The target was the phage tail assembly chaperone protein (TAC) from the Terrabacteria group.

Target sequence: MINDIRPKTITINLDRERHLKFDLNAFAELEEIYGDFETAMNEMTKGSIKAVRAILWAGLVHEDDSLTIKQVGSMTDMSNISYVVETISKAISEAMPKVDEKNA

Starting nanobody, numbered sequentially along the chain: EVQLVESGGGLVQPGGSLRLSCTASGMLFGVLEMGWYRQAPGNQRELAATILVSGSIKYADSVKGRFTISRDKNTVYLQMNSLKPEDTAVYYCHLEQFSSTYRIGRYWGQGTQVTVSS

Modelled complex:
């Protein structure tokens, strides 16, 4: 059942409960840092810590615009990095339409 | 352009085992997940197993405990043990990734037949 009005946010538990939102502003921040969105995603999937905290920051700034990337980085460590990557990926995936592609 | 090449299907007796593999190649960016869907005649394609970019794994309830998915770089494997006639289906390699047009691209292999029959 699809609800009529629901925030397009995903909860993430860091230093406290926070809410990820990947709107156009979030994508614009990533484009500024990496040149394009695909580069940011590729770096994250390759294990780049810089990419993970930048992407996490971009998703949090809508709720707390005082955050810096370093402050966001201090909320994560090796013990929760997999949870962070999974949660970020879920939030970004829900912000985009899925399209079945024709294979080569 | 993404290509997915599956192998490992075949005919097996009930209780038997098969190992499927799929290698992804081409323009791979931000791979979100790789895995396997299956489709029996007359049915909709359904998830069998998938592994997420985080390393987390999802299984359909019908295969839990019998199938094991693993990934090595751009190759994903599905170890299928204790096979049942109900597992007879075409198994499709599946990949999702981000695209430059701010979409999630879903890609499918051509499928490999698994037949479990006496």
């Amino acid at each position: 059942m699809i609800n009529d009005i629901r925030p397009k946010t995903i909860t993430i538990n860091l230093d406290r409960e926070r809410h990820l939102k990947f709107d156009l502003n979030a994508f614009a921040e990533l484009e500024e840092i990496y040149g394009d969105f695909e580069t940011a995603m590729n770096e994250m999937t390759k294990g780049s810590i810089k990419a993970v905290r930048a992407i996490l920051w971009a998703g949090l700034v809508h709720e707390d615009d005082s955050l810096t990337i370093k402050q966001v980085g201090s909320m994560t460590d090796m013990s929760n990095i997999s949870y962070v990557v999974e949660t970020i990926s879920k939030a970004i995936s829900e912000a985009m339409p899925k399209v079945d592609e024709k294979n080569a | 352009e993404v290509q997915l090449v599956e192998s490992g299907g075949g005919l097996v007796q009930p209780g038997g085992s098969l190992r499927l593999s799929c290698t992804a190649s081409g323009m791979l960016f931000g791979v979100l997940e790789m895995g396997w869907y299956r489709q029996a005649p007359g049915n909709q394609r359904e998830l069998a197993a998938t592994i997420l970019v985080s390393g987390s794994i999802k299984y359909a309830d019908s295969v839990k405990g019998r199938f094991t998915i693993s990934r090595d770089k751009n190759t994903v494997y599905l170890q299928m043990n204790s096979l049942k006639p109900e597992d007879t289906a075409v198994y499709y390699c599946h990949l999702e990734q981000f695209s430059s047009t701010y979409r999630i691209g879903r890609y499918w292999g051509q499928g490999t037949q698994v037949t479990v029959s006496s």

All structures and binding outcomes reported here came from computation, and none was measured.

## Mutant 1: positions 32 and 98

Phenylalanine in place of the binder's Leu32 (CDR1), with glutamine in place of Phe98 (CDR3), was judged a loss in predicted binding relative to the starting design. Leu32 had only grazed the target's Ser89 and Ser93, whereas Phe98 had packed against a hydrophobic patch on the target formed by Phe37, Met41, Ile92 and Met96. The mutant could not be placed reliably on the target. A polar amide probably suited that patch poorly, although added bulk at position 32 may also have contributed.

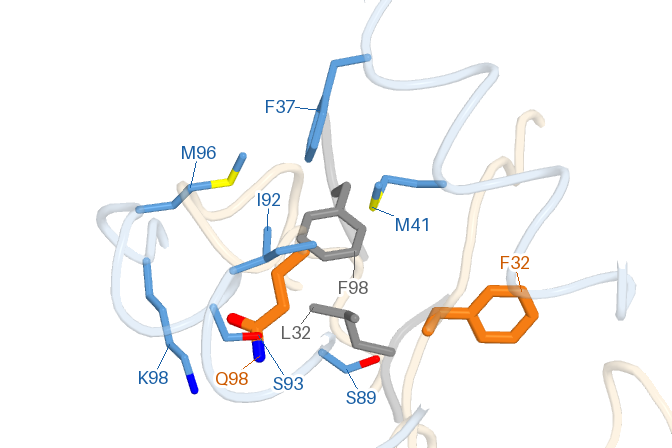
Glutamine in place of Phe98 and phenylalanine in place of Leu32, laid onto the earlier pose near the target's Phe37, Met41, Ser89 and Ile92, with old side chains gray, new ones orange and target residues blue. Each close-up shows one of several predicted models, with close polar atoms joined by dashes; only those that persist from model to model count as bonds in the text.

## Mutant 2: positions 32, 99 and 100

With proline in place of Leu32, tyrosine in place of Ser99 and aspartate in place of Ser100, predicted affinity worsened sharply. In CDR3, Ser99 had brushed the target's Phe37 and Glu38, and Ser100 had packed on Glu38 and made a backbone hydrogen bond to it. No dependable binding geometry emerged. Charge repulsion from Glu38, crowding by the tyrosine and distortion of CDR1 by the proline were all possible causes.

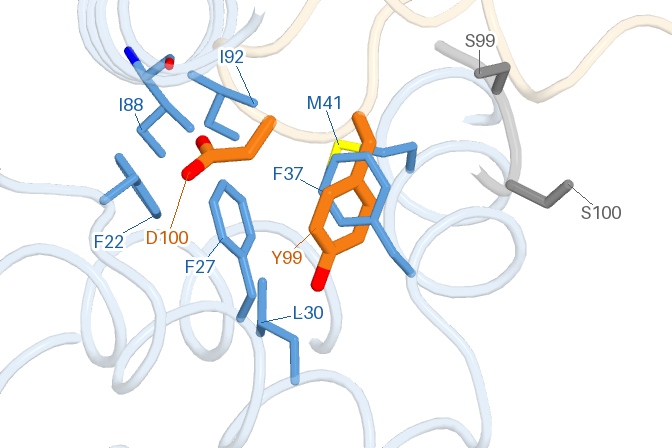
Tyrosine in place of Ser99 and aspartate in place of Ser100, laid onto the earlier pose near the target's Phe27, Phe37 and Met41.

## Mutant 3: position 106

With phenylalanine in place of Arg106 in CDR3, predicted binding went down. The arginine had packed on the target's Lys98, formed a salt bridge with Asp100 and paired its backbone with Val99 and Glu101. The mutant's position on the target was uncertain. Phenylalanine retains the backbone groups but cannot form a salt bridge, which suggested that the arginine side chain itself mattered.

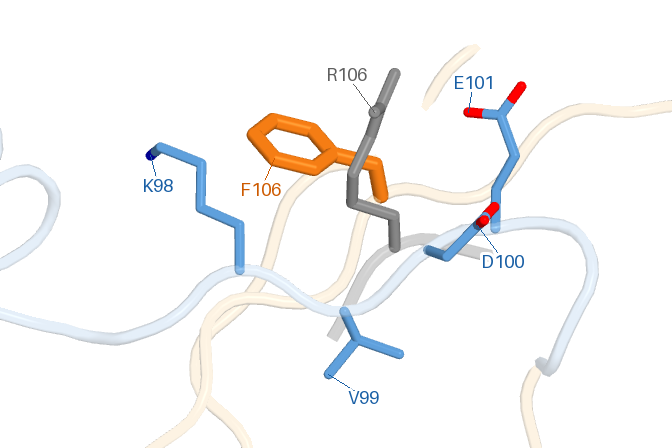
Phenylalanine in place of Arg106, with the target's Lys98, Val99, Asp100 and Glu101.

## Mutant 4: positions 30 and 106

In the mutant with alanine in place of Gly30 and lysine in place of Arg106, predicted recognition of the target was poorer. Gly30, in CDR1, had lain in marginal contact with the target's Met41, Asn42 and Thr45, and no trustworthy complex was obtained after the change. Lysine preserved the positive charge but may not have reproduced arginine's reach and hydrogen bonding toward the target's Asp100. Alternatively, position 30 may have had no room for a methyl group.

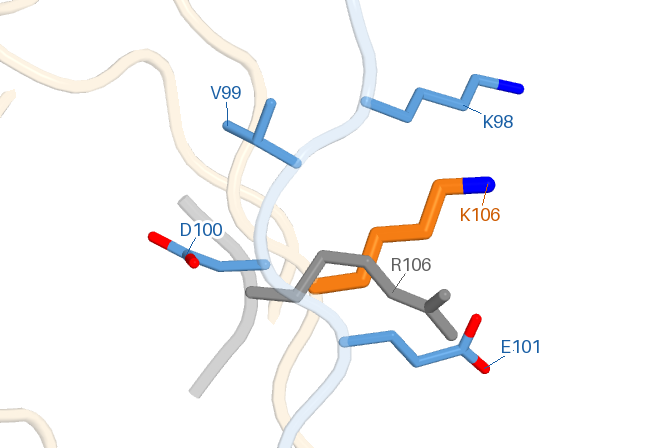
Lysine in place of Arg106, with the target's Lys98 through Glu101.

## Mutant 5: position 100

Proline in place of Ser100 was judged neutral for predicted binding, and the starting design was retained. The backbone hydrogen bond to the target's Glu38 disappeared, as expected for a residue with no backbone NH, and only a glancing contact remained. The binder's Ser54, in CDR2, also lost its hydrogen bond to the target's Glu86. Neither bond appeared essential.

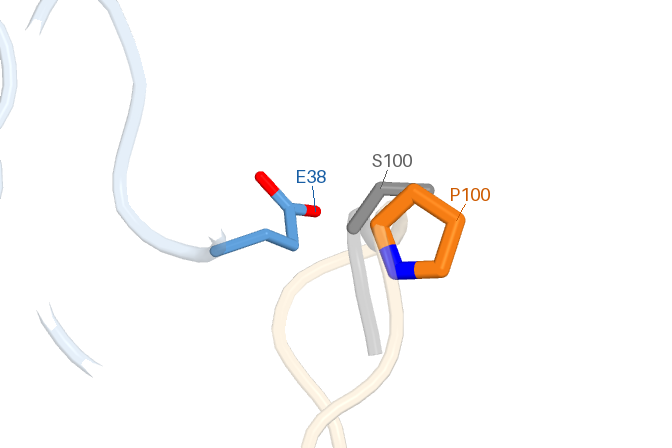
Proline in place of Ser100, beside the target's Glu38.

## Mutant 6: position 104

With valine in place of Ile104 in CDR3, predicted affinity improved, and this mutant became the best design so far. Both residues packed on the target's Ser93, Met96 and Lys98, and both made backbone hydrogen bonds with Pro97 and Val99. The unchanged contacts did not explain the gain. Valine, one carbon smaller but still branched and well suited to an extended backbone, may simply have fitted more easily.

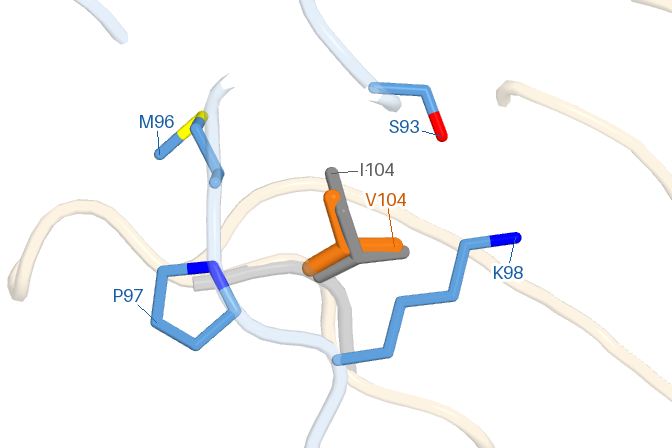
Valine in place of Ile104, with the target's Ser93, Met96, Pro97 and Lys98.

## Mutant 7: position 98

When the Val104 design received aspartate in place of Phe98, predicted binding fell steeply. The ring had rested on the target's Phe37, Met41, Ile92 and Met96, and without it the binder found no convincing placement. Burying a short, charged side chain among hydrophobic residues was probably costly. This single substitution supported the suspicion raised by the glutamine in mutant 1.

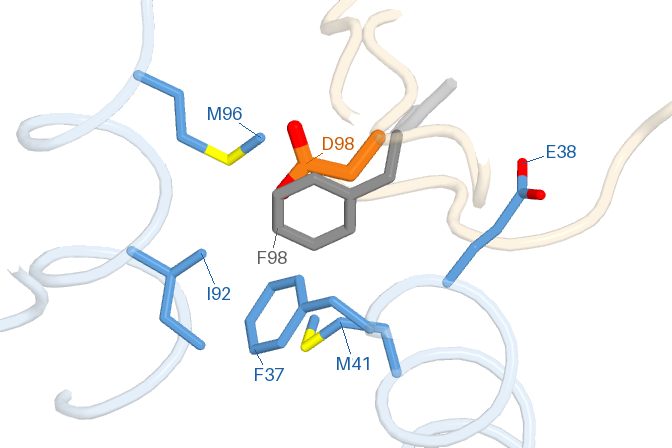
Aspartate in place of Phe98, laid onto the earlier pose near the target's Phe37, Met41, Ile92 and Met96.

## Mutant 8: position 32

In the mutant with arginine in place of Leu32, predicted recognition was much poorer. The leucine had made only faint contact with the target's Ser89, yet its replacement left the complex without a reliable model. So small a contact could hardly account for the result. The long, charged side chain may instead have crowded the interface or disturbed the binder's own loops.

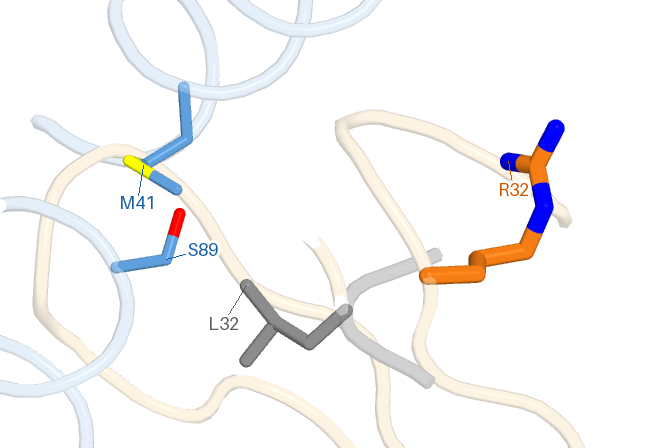
Arginine in place of Leu32, laid onto the earlier pose near the target's Met41 and Ser89.

## Mutant 9: position 29

Leucine in place of Phe29 in CDR1 made no clear difference to predicted binding and was not carried forward. It packed on the target's Glu38 as the phenylalanine had, and the neighboring Gly30 gained a backbone hydrogen bond to the target's Asn42. An aromatic ring seemed unnecessary against this polar stretch of helix.

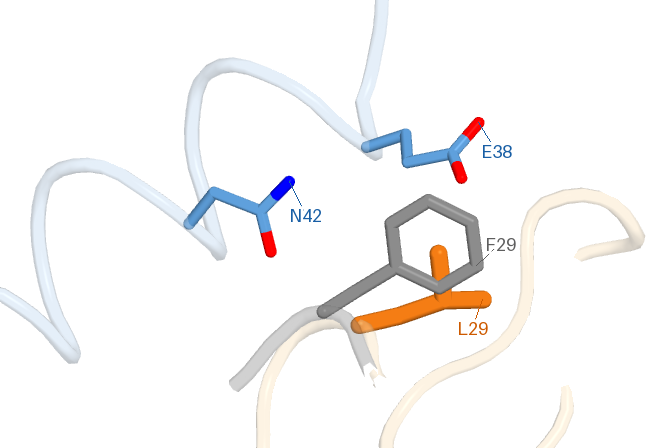
Leucine in place of Phe29, with the target's Glu38 and Asn42.

## Mutant 10: positions 100, 102 and 107

With aspartate in place of Ser100 and alanines in place of Tyr102 and Tyr107, all in CDR3, predicted affinity worsened greatly. Tyr102 had packed on the target's Phe27, Phe37 and Met96 and hydrogen-bonded to Glu31. Ser100 and Tyr107 had packed on the target's Glu38 and Glu101, respectively. The modelled arrangement was too uncertain to give new contacts. Losing two rings and adding negative charge near Glu38 could each have done harm, and their effects were not separable.

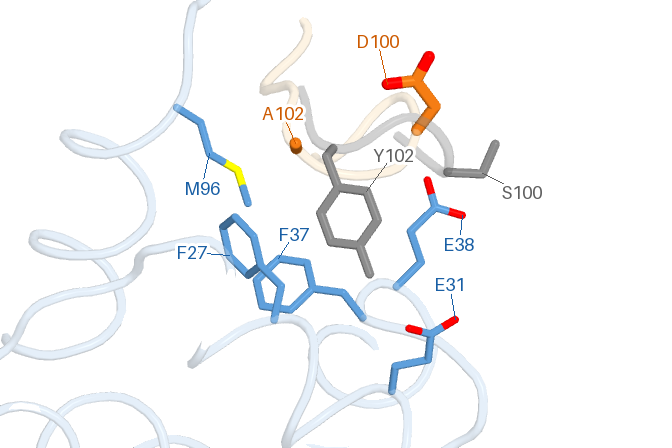
Alanine in place of Tyr102 and aspartate in place of Ser100, with the target's Phe27, Glu31, Phe37, Glu38 and Met96.

## Mutant 11: positions 29, 32 and 101

With serine in place of Phe29, alanine in place of Leu32 and arginine in place of Thr101, predicted binding went up. All three substitutions joined Val104 in the best design so far. Ser29 still packed on the target's Glu38, Ala32 gave up the faint contact with Ser89, and position 101 in CDR3 made no consistent contact before or after. The binder's Phe98 newly packed on the target's Ser89. Smaller CDR1 side chains may have let that ring settle, or the arginine may have complemented the acidic target from a distance, but no single substitution could be credited.

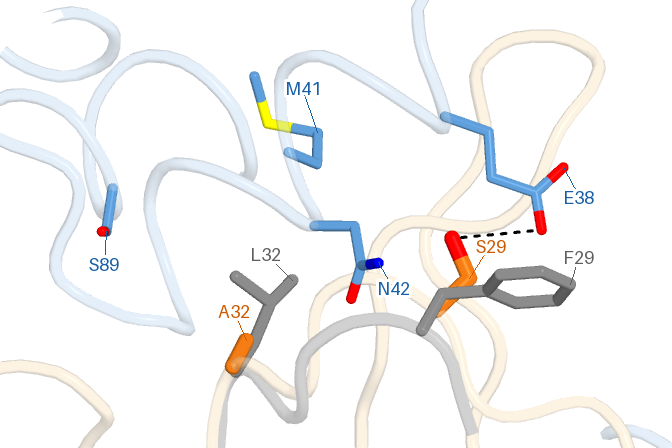
Serine in place of Phe29 and alanine in place of Leu32, with the target's Glu38, Met41, Asn42 and Ser89.

## Mutant 12: position 104

In the mutant with histidine in place of Val104, predicted recognition was far poorer. Histidine kept the packing on the target's Ser93 and Lys98 and the backbone bonds with Pro97 and Val99, and even added a hydrogen bond to Ser93. The binder's Arg103, however, lost its packing on the target's Pro97. These modest changes did not readily explain so large a loss, though a bigger, polar ring may have strained a site better suited to a small hydrophobic group.

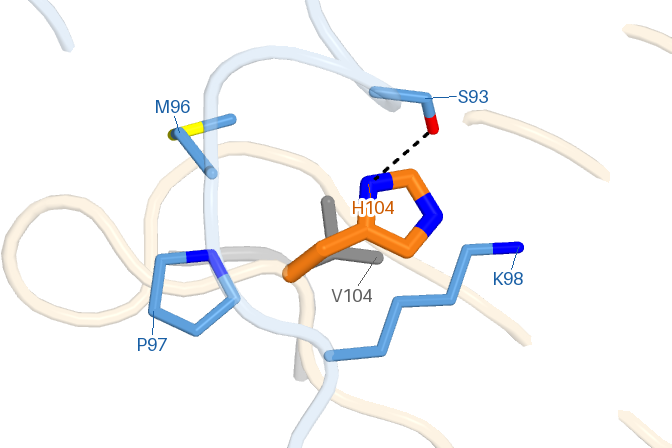
Histidine in place of Val104, with the target's Ser93, Met96, Pro97 and Lys98.

## Mutant 13: position 102

Arginine in place of Tyr102 was judged a large loss in predicted binding. It replaced the hydrogen bond to the target's Glu31 with a salt bridge, but the packing on Phe27, Phe37 and Met96 disappeared. The ion pair apparently could not compensate for removing an aromatic ring from those hydrophobic residues.

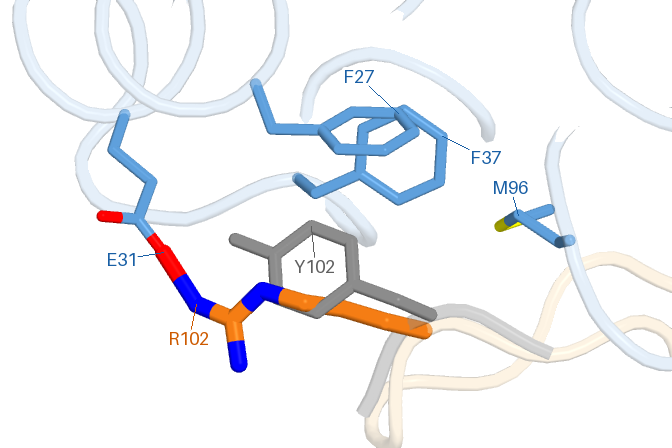
Arginine in place of Tyr102, with the target's Phe27, Glu31, Phe37 and Met96.

## Mutant 14: position 56

With asparagine in place of Ser56 in CDR2, predicted affinity was essentially maintained, and the serine was kept. The hydrogen bond to the target's Glu86 gave way to simple packing on the same residue. That bond therefore seemed to contribute little, or the packing made up for it.

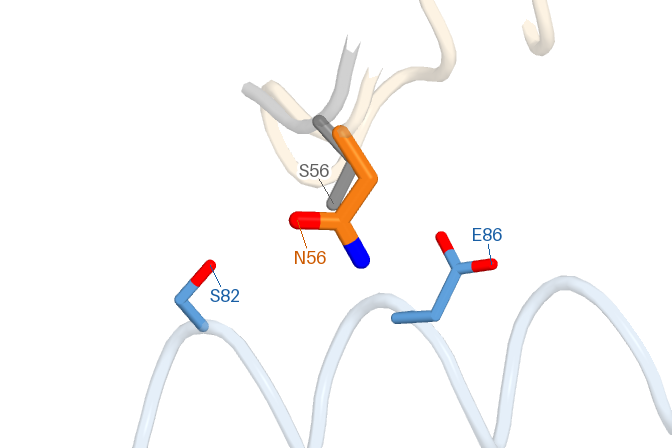
Asparagine in place of Ser56, with the target's Ser82 and Glu86.

## Mutant 15: position 98

With tryptophan in place of Phe98, predicted binding rose, and the substitution entered the best design so far. The indole kept the packing on the target's Phe37, Met41, Ser89, Ile92 and Met96, reached Met44 as well, and hydrogen-bonded to Ser93, on which the phenylalanine had only packed. The binder's Arg106 lost some packing on the target's Asp100. The larger ring probably filled the hydrophobic patch more completely while offering its NH to the serine, a combination unavailable to glutamine or aspartate.

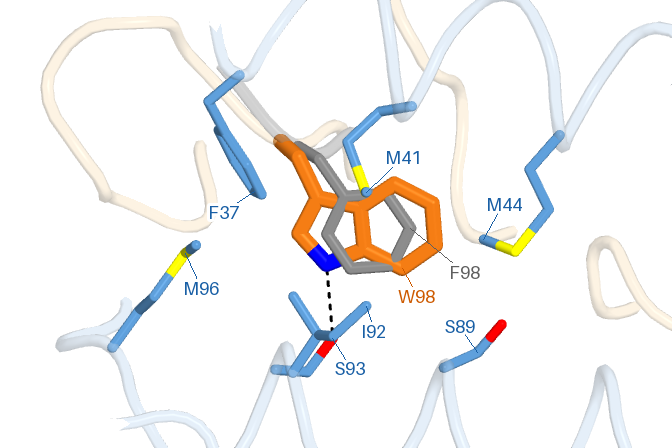
Tryptophan in place of Phe98, with the target's Phe37, Met41, Met44, Ser89, Ile92, Ser93 and Met96.

## Mutant 16: positions 97 and 105

In the mutant with lysine in place of Gln97 and leucine in place of Gly105, both in CDR3, predicted recognition was better, and the pair was carried forward. Gln97 had made no lasting contact, whereas Lys97 formed a salt bridge with the target's Glu38. Gly105 had only skimmed the target's Val99 and Glu101, whereas Leu105 packed on Glu101. The binder's Ser29 gained packing on the target's Asn42, and Ser100 gained a hydrogen bond to Asp36 and a backbone bond to Glu38. The binder's first two residues lost their contacts with the target's Ala104. Both substitutions put underused positions to work, so either or both may have produced the gain.

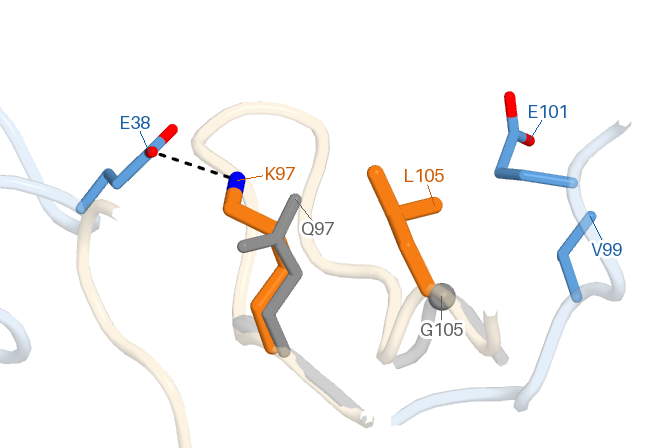
Leucine in place of Gly105 and lysine in place of Gln97, with the target's Glu38, Val99 and Glu101.

## Mutant 17: positions 102, 104 and 107

Phenylalanine in place of Tyr102, arginine in place of Val104 and histidine in place of Tyr107 together gave a large loss in predicted binding. Phe102 still packed on the target's Phe27 and Phe37 and added Met96, but lacked the hydroxyl that had bonded to Glu31. Arg104 kept valine's contacts and added hydrogen bonds to the backbone of the target's Ser93 and Met96, but brought a positive charge close to Lys98. His107 packed on the target's Glu101 as the tyrosine had. Elsewhere, the binder's Trp98 gained contact with the target's Met96, while Ser100 lost its bonds to Asp36 and Glu38. Bulk and repulsion at position 104 were plausible causes, in keeping with mutant 12, but the lost hydrogen bonds may also have mattered.

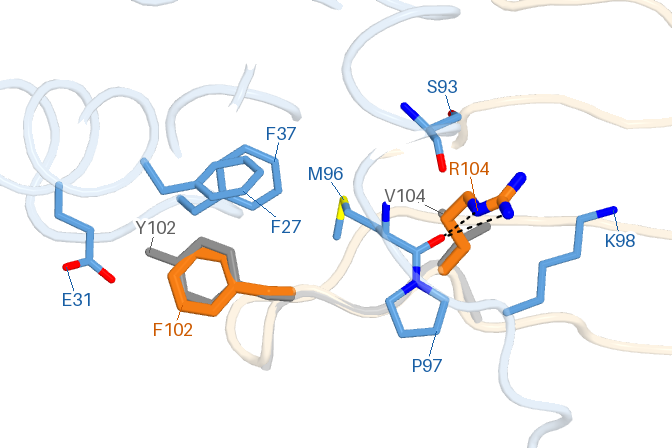
Arginine in place of Val104 and phenylalanine in place of Tyr102, with the target's Phe27, Glu31, Phe37, Ser93, Met96 and Lys98.

## Final design

The best design overall was mutant 16, which carried Ser29, Ala32, Lys97, Trp98, Arg101, Val104 and Leu105. Its predicted binding was far better than that of the starting nanobody, and its interface was modelled with confidence.

Final sequence: EVQLVESGGGLVQPGGSLRLSCTASGMLSGVAEMGWYRQAPGNQRELAATILVSGSIKYADSVKGRFTISRDKNTVYLQMNSLKPEDTAVYYCHLEKWSSRYRVLRYWGQGTQVTVSS

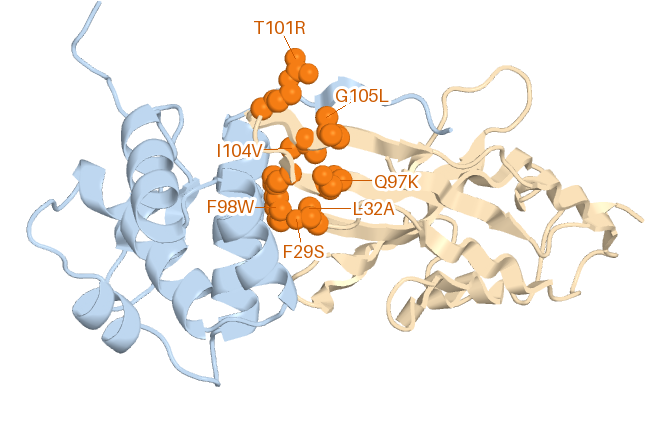
The final complex, with the target pale blue, the binder pale orange and the side chains that differ from the start shown as orange spheres.

## What the predictions favored

The predictions favored an interface carried mainly by CDR3, with two aromatic anchors. Binder position 98 called for a large ring, best of all tryptophan, against the target's Phe37, Met41, Met44 and Ile92. Position 102 suited tyrosine, which both packed on the target's Phe27 and Phe37 and bonded to Glu31.

Further along CDR3, binder positions 104 and 106 paired through their backbones with the target's Pro97, Val99 and Glu101. A small, branched hydrophobic residue was preferred at 104, and arginine at 106, opposite the target's Asp100. Lysine at 97 facing the target's Glu38 and leucine at 105 against Glu101 were favored as a pair, while small residues at 29 and 32 were favored together with arginine at 101. Single substitutions at 29, 56 and 100 showed some tolerance at those positions.

The changes to avoid were aspartate at 98, arginine at 32 or 102, large polar residues at 104 and phenylalanine at 106. Glutamine at 98, lysine at 106 and aspartate at 100 were also suspect, though each was tested only in combination. A new hydrogen bond or salt bridge did not raise predicted binding where it appeared to come at the expense of hydrophobic fit.